Any binder for this site has to answer two kinds of chemistry at once. One part of the surface is basic, with arginines and lysines that favor negatively charged partners. Beside it lie a tryptophan, prolines and small nonpolar side chains, which favor being covered by something that sheds water easily. The target is a HEAT repeat domain-containing protein from a Bacteroidota bacterium; HEAT repeats are pairs of helices that stack into an extended surface. The binder is a 72-residue minibinder. Every structure and every outcome below comes from computation, not from an experiment, and may be mistaken.

Target sequence: MDDYRKALCHQLLAENSKKNVLLIASAIARDEKKIKALVDIMKTESPPLNVRASWVFSVLARSDKEYVLRYFNDLLPLLSPGSPEGMLRNLLQPISVAAVPPPFEGIVFDTCFSFAENKVYPHAVRANAMTVLYRISLRHPPLQKELISFFEQMLMCEHAPSIKARARLLIKKLSKQERMF

Starting binder: MPADLDSPRGEEILRIIFEHGVRAANERGLDPDSLEYRFEVVDNMEIIVEDMADIIDVSPEDLREYVDERLS

Co-folded model of the target and the binder:
């Protein structure tokens, strides 16, 4: 573990490229000991090392979203306003695809709401945060009307085509959740 | 590959999506030679693909594959 962790740190620092990230991800594959070392680097190291590790993690999570759920306790503290934007980008993408574990829904909702409403964040961070809000609302119907209003305000006030597109998509999905009684 | 995307219409759609991505990266003042610029362009394109796929009545997966093939 410690020897591999050191080697992984050196490999992450050797080159900041998609090619290097894919090579590292391929070498980790499904080896649980190697994945745990990667996660530990994300939690404990400073930029650029933690950001590059999160990029590798995002590649692994795209292949197997179960890693998001398995390591959610380790990921949650990394979703903070003070985290590097690159790390937020790399982690929110796979989280938006995976289900948020029920005990964490409240904290994640509040966190993602703050990301979505704040224009200082990259569009990927904001858009994926919006999707996380939507997915949590599927288990909490009273939130759905509030989210429709929030996304409608975003559609009216935002200029970025990507943010408007995401708002339009999620309004459409939330409108389909409406039940007749 | 859907025949509708393998046409002048597909090239126009790609151009529109790419222009939106480039605009987003430029508005952030990112260095065009940086990884951050490339991330902003590609991320915005991927976000917009879902909206455009619905508008032009093609599957999001087909449009995403078409776009990804042209960005590689």

In the starting model, helix 2 of the binder does most of the work. L35 and F39 cover the target's W55, and D43, D51 and D54 form salt bridges with the target's R89, R168 and K172. N44 hydrogen-bonds to H123 and S162, while I47 and I48 rest against nonpolar surface nearby. From helix 1, H20 touches P161 and R28 pairs with E85.

## Round 1: I16->Y and V42->A

What happens when helix 1 takes a tyrosine at position 16 and helix 2 a smaller alanine at position 42? The pair brings a predicted gain, and both replacements enter the parent sequence. Neither I16 nor V42 has a lasting contact with the target beforehand. Afterwards Y16 only grazes P161, A42 still touches nothing, and D54 of the binder also reaches L169. Those contacts are too slight to explain the gain, and the two replacements cannot be told apart.

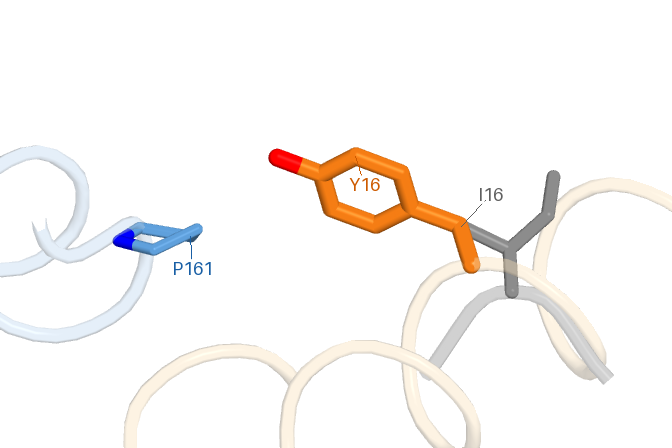
Close-up of I16->Y, with the old side chain in gray, the new one in orange and the target's P161 in blue. In every panel, a dashed line is a polar contact in that particular model; the description keeps to bonds found in a majority of the models.

## Round 2: R28->Q

Does R28, on helix 1, need its positive charge, or will a neutral glutamine serve? The replacement brings a large predicted loss, so R28 stays. In the parent sequence R28 forms a salt bridge with the target's E85 and lies against P122. With Q28 the model finds no placement it can trust, so there are no new contacts to read. A likely reason is charge: glutamine is polar but cannot form a salt bridge with E85.

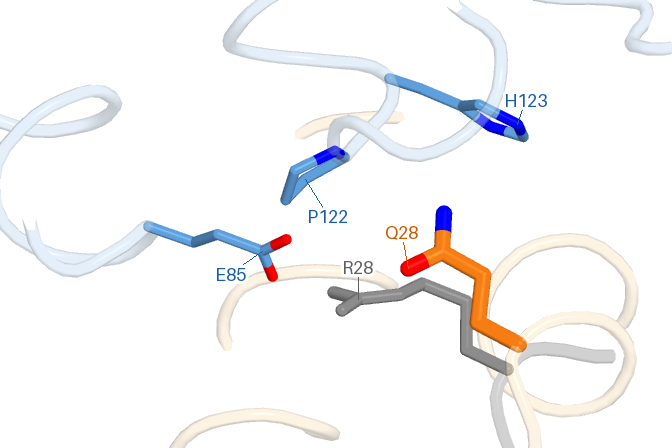
Close-up of R28->Q, with the target's E85, P122 and H123.

## Round 3: D43->Y and D51->E

Can helix 2 trade the acid at position 43 for a tyrosine while the acid at 51 grows longer by one carbon? Together these bring a large predicted loss, and neither is kept. D43 pairs with the target's R89 and touches A124; D51 pairs with R168 and touches A165. The changed binder has no dependable pose. Losing the negative charge opposite R89 may be the cause, but this round alone cannot separate the two replacements.

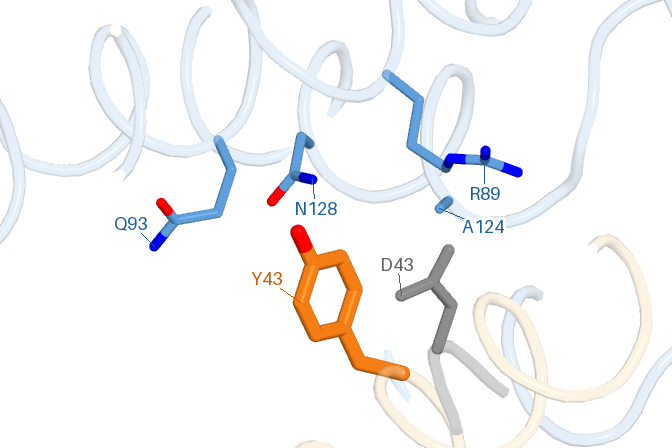
Close-up of D43->Y, with the target's R89, Q93, A124 and N128.

## Round 4: D51->E

What does the longer acid at position 51 do by itself? It brings a predicted gain, and E51 joins the parent sequence. D51 already forms a salt bridge with the target's R168 and touches A165. E51 keeps both and lies more fully along R168, while I47 picks up H123 and R28 lets go of P122. The extra length probably lets the acid cover more of the arginine without giving up its charge. The result also shifts suspicion for the previous round's loss towards D43->Y.

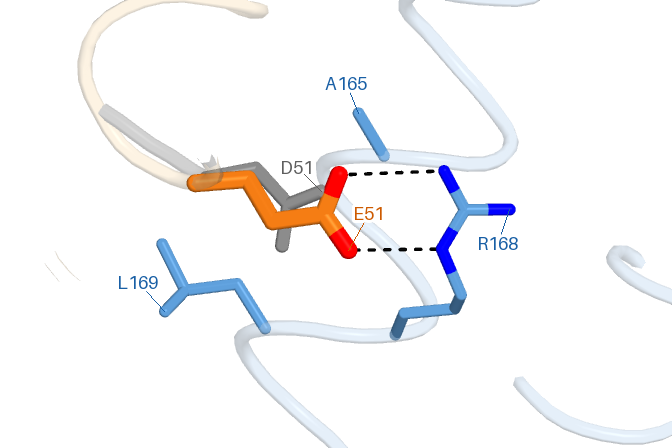
Close-up of D51->E, with the target's A165, R168 and L169.

## Round 5: E50->Y and D54->P

Can two more acids on helix 2 give way, one to tyrosine and one to proline? The pair brings a large predicted loss, and both acids stay. E50 forms a salt bridge with the target's R166, while D54 pairs with K172 and also touches L169. No reliable pose emerges for the changed binder. Both replacements remove a negative charge facing a basic residue, which may account for the loss, though their shares remain unknown.

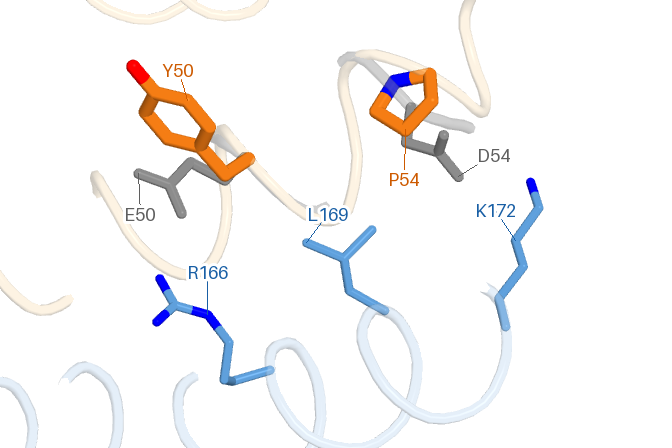
Close-up of E50->Y and D54->P laid onto the earlier design's pose, with the target's R166, L169 and K172.

## Round 6: E40->R

What if the charge at position 40, on helix 2, is reversed? The replacement brings a large predicted loss, and E40 remains. Its contacts are meager: E40 just brushes the target's P122 and H123. R40 leaves the model without a trustworthy pose. So small a contact does not explain so large a drop, and the cause stays open.

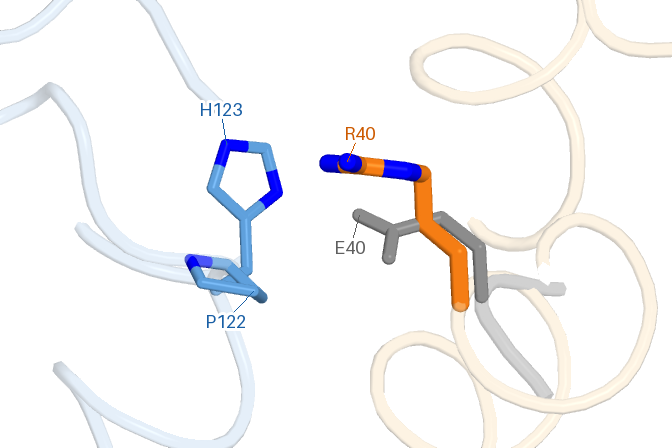
Close-up of E40->R laid onto the earlier design's pose, with the target's P122 and H123.

## Round 7: F39->I

Does F39 need its aromatic ring, or is any nonpolar side chain enough? Isoleucine brings a large predicted loss, and F39 is retained. The phenylalanine lies against the target's W55 and R89. I39 keeps no lasting contact with either, the binder settles in a shifted pose, and D43 no longer lies against R89. Isoleucine is still greasy, so the flat ring itself probably matters beside a tryptophan and an arginine.

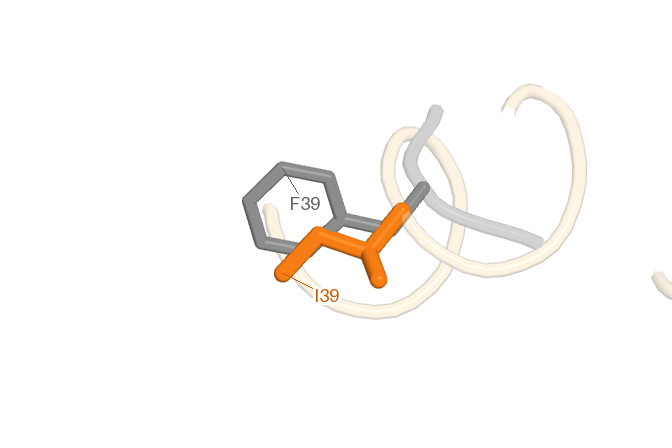
Close-up of F39->I with the old binder laid onto the new pose; no target residue is close enough to be drawn.

## Round 8: E40->Q

If reversing the charge at position 40 is too drastic, what about simply neutralizing it? Glutamine also brings a large predicted loss, and E40 stays again. The starting point is the same light touch on the target's P122 and H123, and Q40 likewise yields no pose worth reading. Glutamine is nearly the same size as glutamate, so the negative charge may matter, but the contacts do not show how.

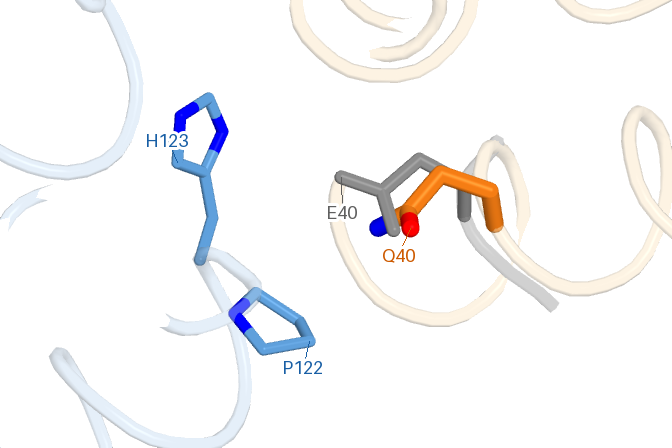
Close-up of E40->Q laid onto the earlier design's pose, with the target's P122 and H123.

## Round 9: E51->Q

Is it the length of E51 that counts, or its charge? Glutamine, similar in length but neutral, brings a large predicted loss, so the glutamate stays. E51 pairs with the target's R168 and touches A165. Q51 still touches A165 but loses R168 altogether. Since size hardly changes, the missing charge is the likely reason.

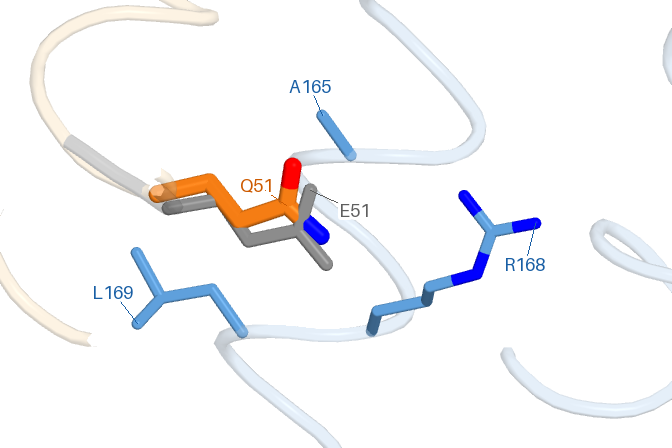
Close-up of E51->Q, with the target's A165, R168 and L169.

## Round 10: I47->L and E51->K

What if position 47 takes a differently branched nonpolar side chain while position 51 turns positive? The pair brings a large predicted loss, and neither is adopted. I47 nestles among the target's H123, A127, S162 and R166, and E51 pairs with R168. The changed binder gives no confident contacts. A lysine facing an arginine should repel it, which may be enough to explain the result; I47->L cannot be judged from this round.

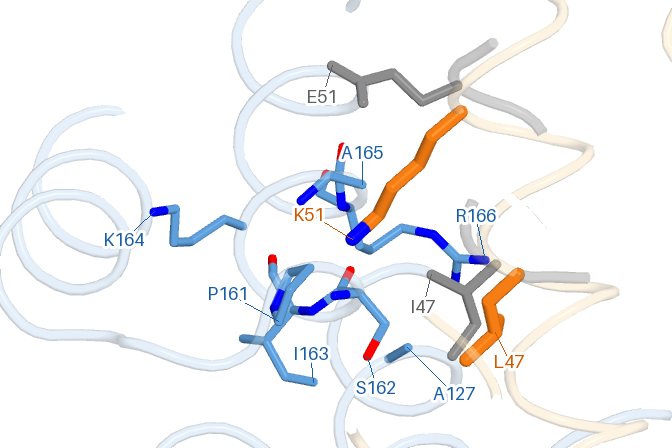
Close-up of I47->L and E51->K laid onto the earlier design's pose, with the target's A127, P161, S162, I163, K164, A165 and R166.

## Round 11: I48->N and E51->Q

Can helix 2 accept a polar asparagine at position 48 along with the neutral glutamine at 51? This too brings a large predicted loss, and the parent sequence is unchanged. I48 rests on the target's S162, and E51 holds R168. Afterwards no pose is clear enough to compare. E51->Q is already costly alone, probably for want of charge, so the effect of I48->N stays hidden.

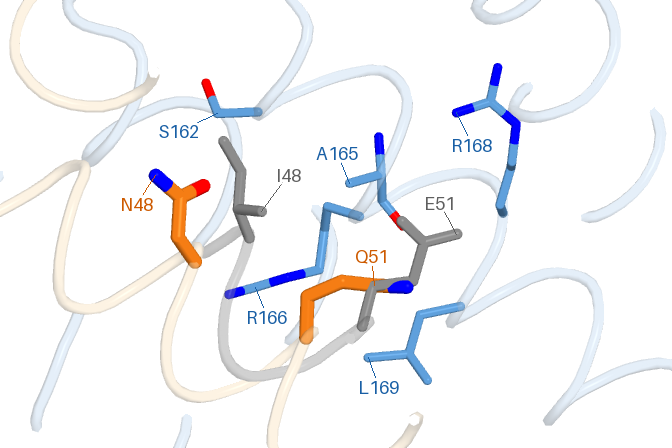
Close-up of I48->N and E51->Q, with the target's S162, A165, R166, R168 and L169.

## Round 12: H20->M and A24->H

Would helix 1 do better with a flexible methionine at position 20 and a larger histidine at 24? The pair brings a predicted loss, and both positions revert. H20 lies on the target's P161, and M20 still does. A24 has only a glancing contact with H123, which H24 turns into a fuller one. Meanwhile R28 loses its salt bridge with E85. That lost charge pairing may outweigh the added contact, but the two replacements are not separated.

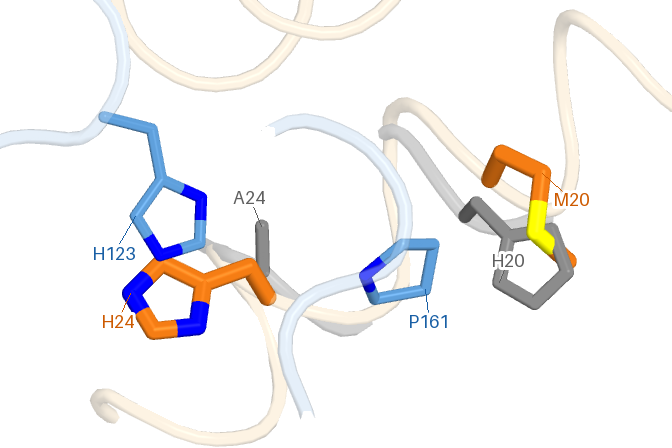
Close-up of H20->M and A24->H, with the target's H123 and P161.

## Round 13: D54->W

Can a broad aromatic side chain stand in for the acid at position 54, on helix 2? Tryptophan brings a predicted loss, and D54 stays. The aspartate forms a salt bridge with the target's K172 and touches L169. W54 still covers L169 but lies against K173 instead of K172, with no salt bridge. More surface apparently does not make up for the lost negative charge among these lysines.

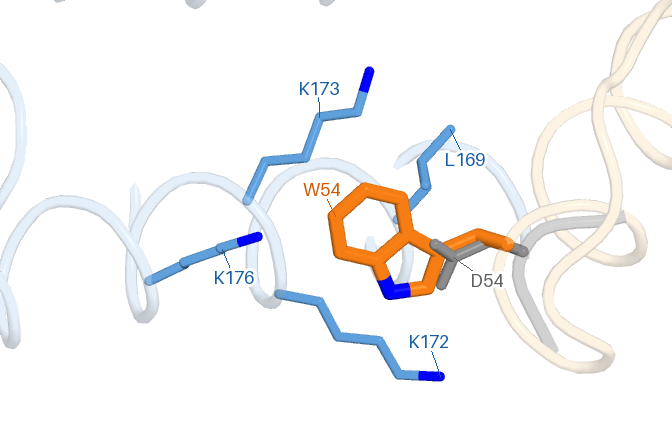
Close-up of D54->W, with the target's L169, K172, K173 and K176.

## Round 14: E51->V

Could position 51 work through nonpolar contact instead? Valine brings a large predicted loss, and E51 is kept. The glutamate's hold on the target's R168 disappears. V51 stays against A165 and adds L169, while N44 loses its contact with S162. As with glutamine, the side chain finds a nonpolar neighbor but has no charge for the arginine, the likeliest reason for the drop.

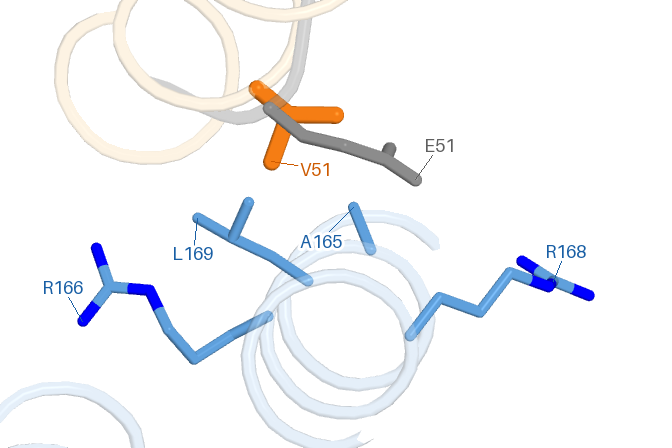
Close-up of E51->V, with the target's A165, R166, R168 and L169.

## Round 15: I47->S

How much does the bulk of I47 matter, tested alone? Serine brings a large predicted loss, and I47 stays. The isoleucine fills the space around the target's H123, A127, S162 and R166. With S47 the model offers no firm pose. Serine is small and polar, so it probably leaves this spot poorly filled.

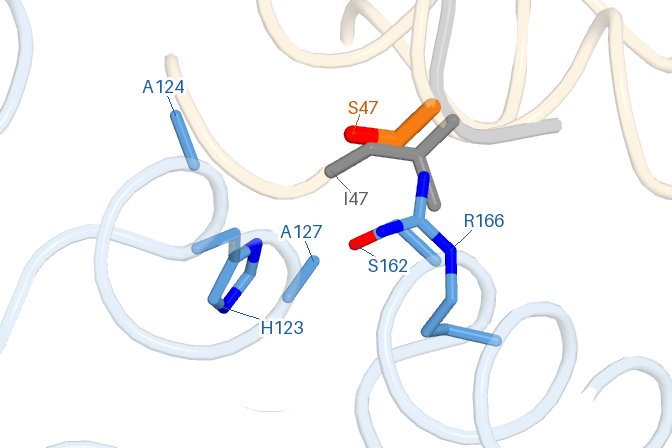
Close-up of I47->S laid onto the earlier design's pose, with the target's H123, A124, A127, S162 and R166.

## Round 16: H20->W and N44->Q

Can both helices take larger side chains, tryptophan at 20 and glutamine at 44? Together they bring a large predicted loss, and neither is carried forward. W20 keeps H20's contact with the target's P161 and adds S162. Q44 keeps N44's hydrogen bonds to H123 and S162 but covers them less. Elsewhere, E46 gains a salt bridge with the target's R62, yet the binder's R64 sits near that same positive charge. R28 loses E85, I47 loses R166 and I48 loses S162. The added bulk may disturb these neighbors, though which replacement is responsible is unclear.

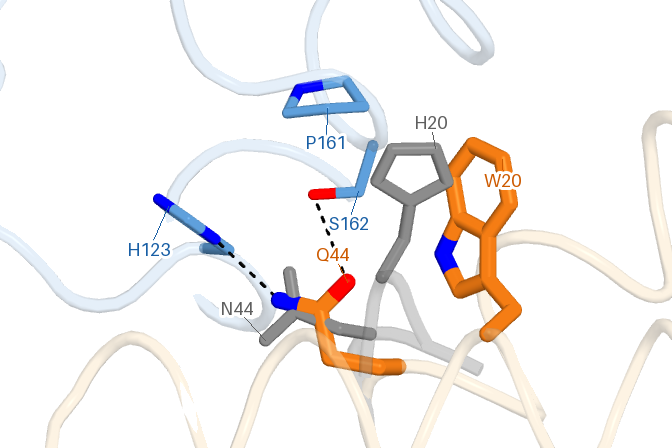
Close-up of H20->W and N44->Q, with the target's H123, P161 and S162.

## The resulting binder

The best design is the parent sequence from round 4, carrying I16->Y, V42->A and D51->E. Its predicted gain over the starting binder is large, and its modelled interface is confident.

Final binder: MPADLDSPRGEEILRYIFEHGVRAANERGLDPDSLEYRFEVADNMEIIVEEMADIIDVSPEDLREYVDERLS

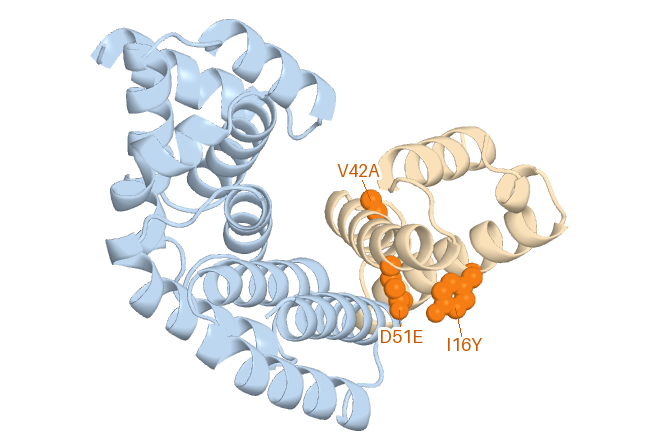
The whole final complex, with the target pale blue, the binder pale orange and the side chains that differ from the start shown as orange spheres.

## What this target wants from a binder

The predictions favor a helix with acids facing the target's basic residues. Position 51 is the clearest case: glutamate does better than aspartate beside R168, while neutral glutamine and nonpolar valine both fail badly. Position 54 also favors an acid near K172. Acids at 43 and 50 look valuable opposite R89 and R166, although they were only changed alongside other positions. E40 is best left alone, for reasons the contacts do not reveal.

Between the charges, the site favors an aromatic ring at position 39 against W55 and R89, and a bulky nonpolar side chain at 47; whether leucine would do there is unsettled. On helix 1, position 28 needs a positive charge for E85. Larger side chains at 20, 24 and 44 deserve caution, since they were tried only in pairs. Above all, avoid trading a salt bridge for extra nonpolar contact: in these models, that exchange does not pay.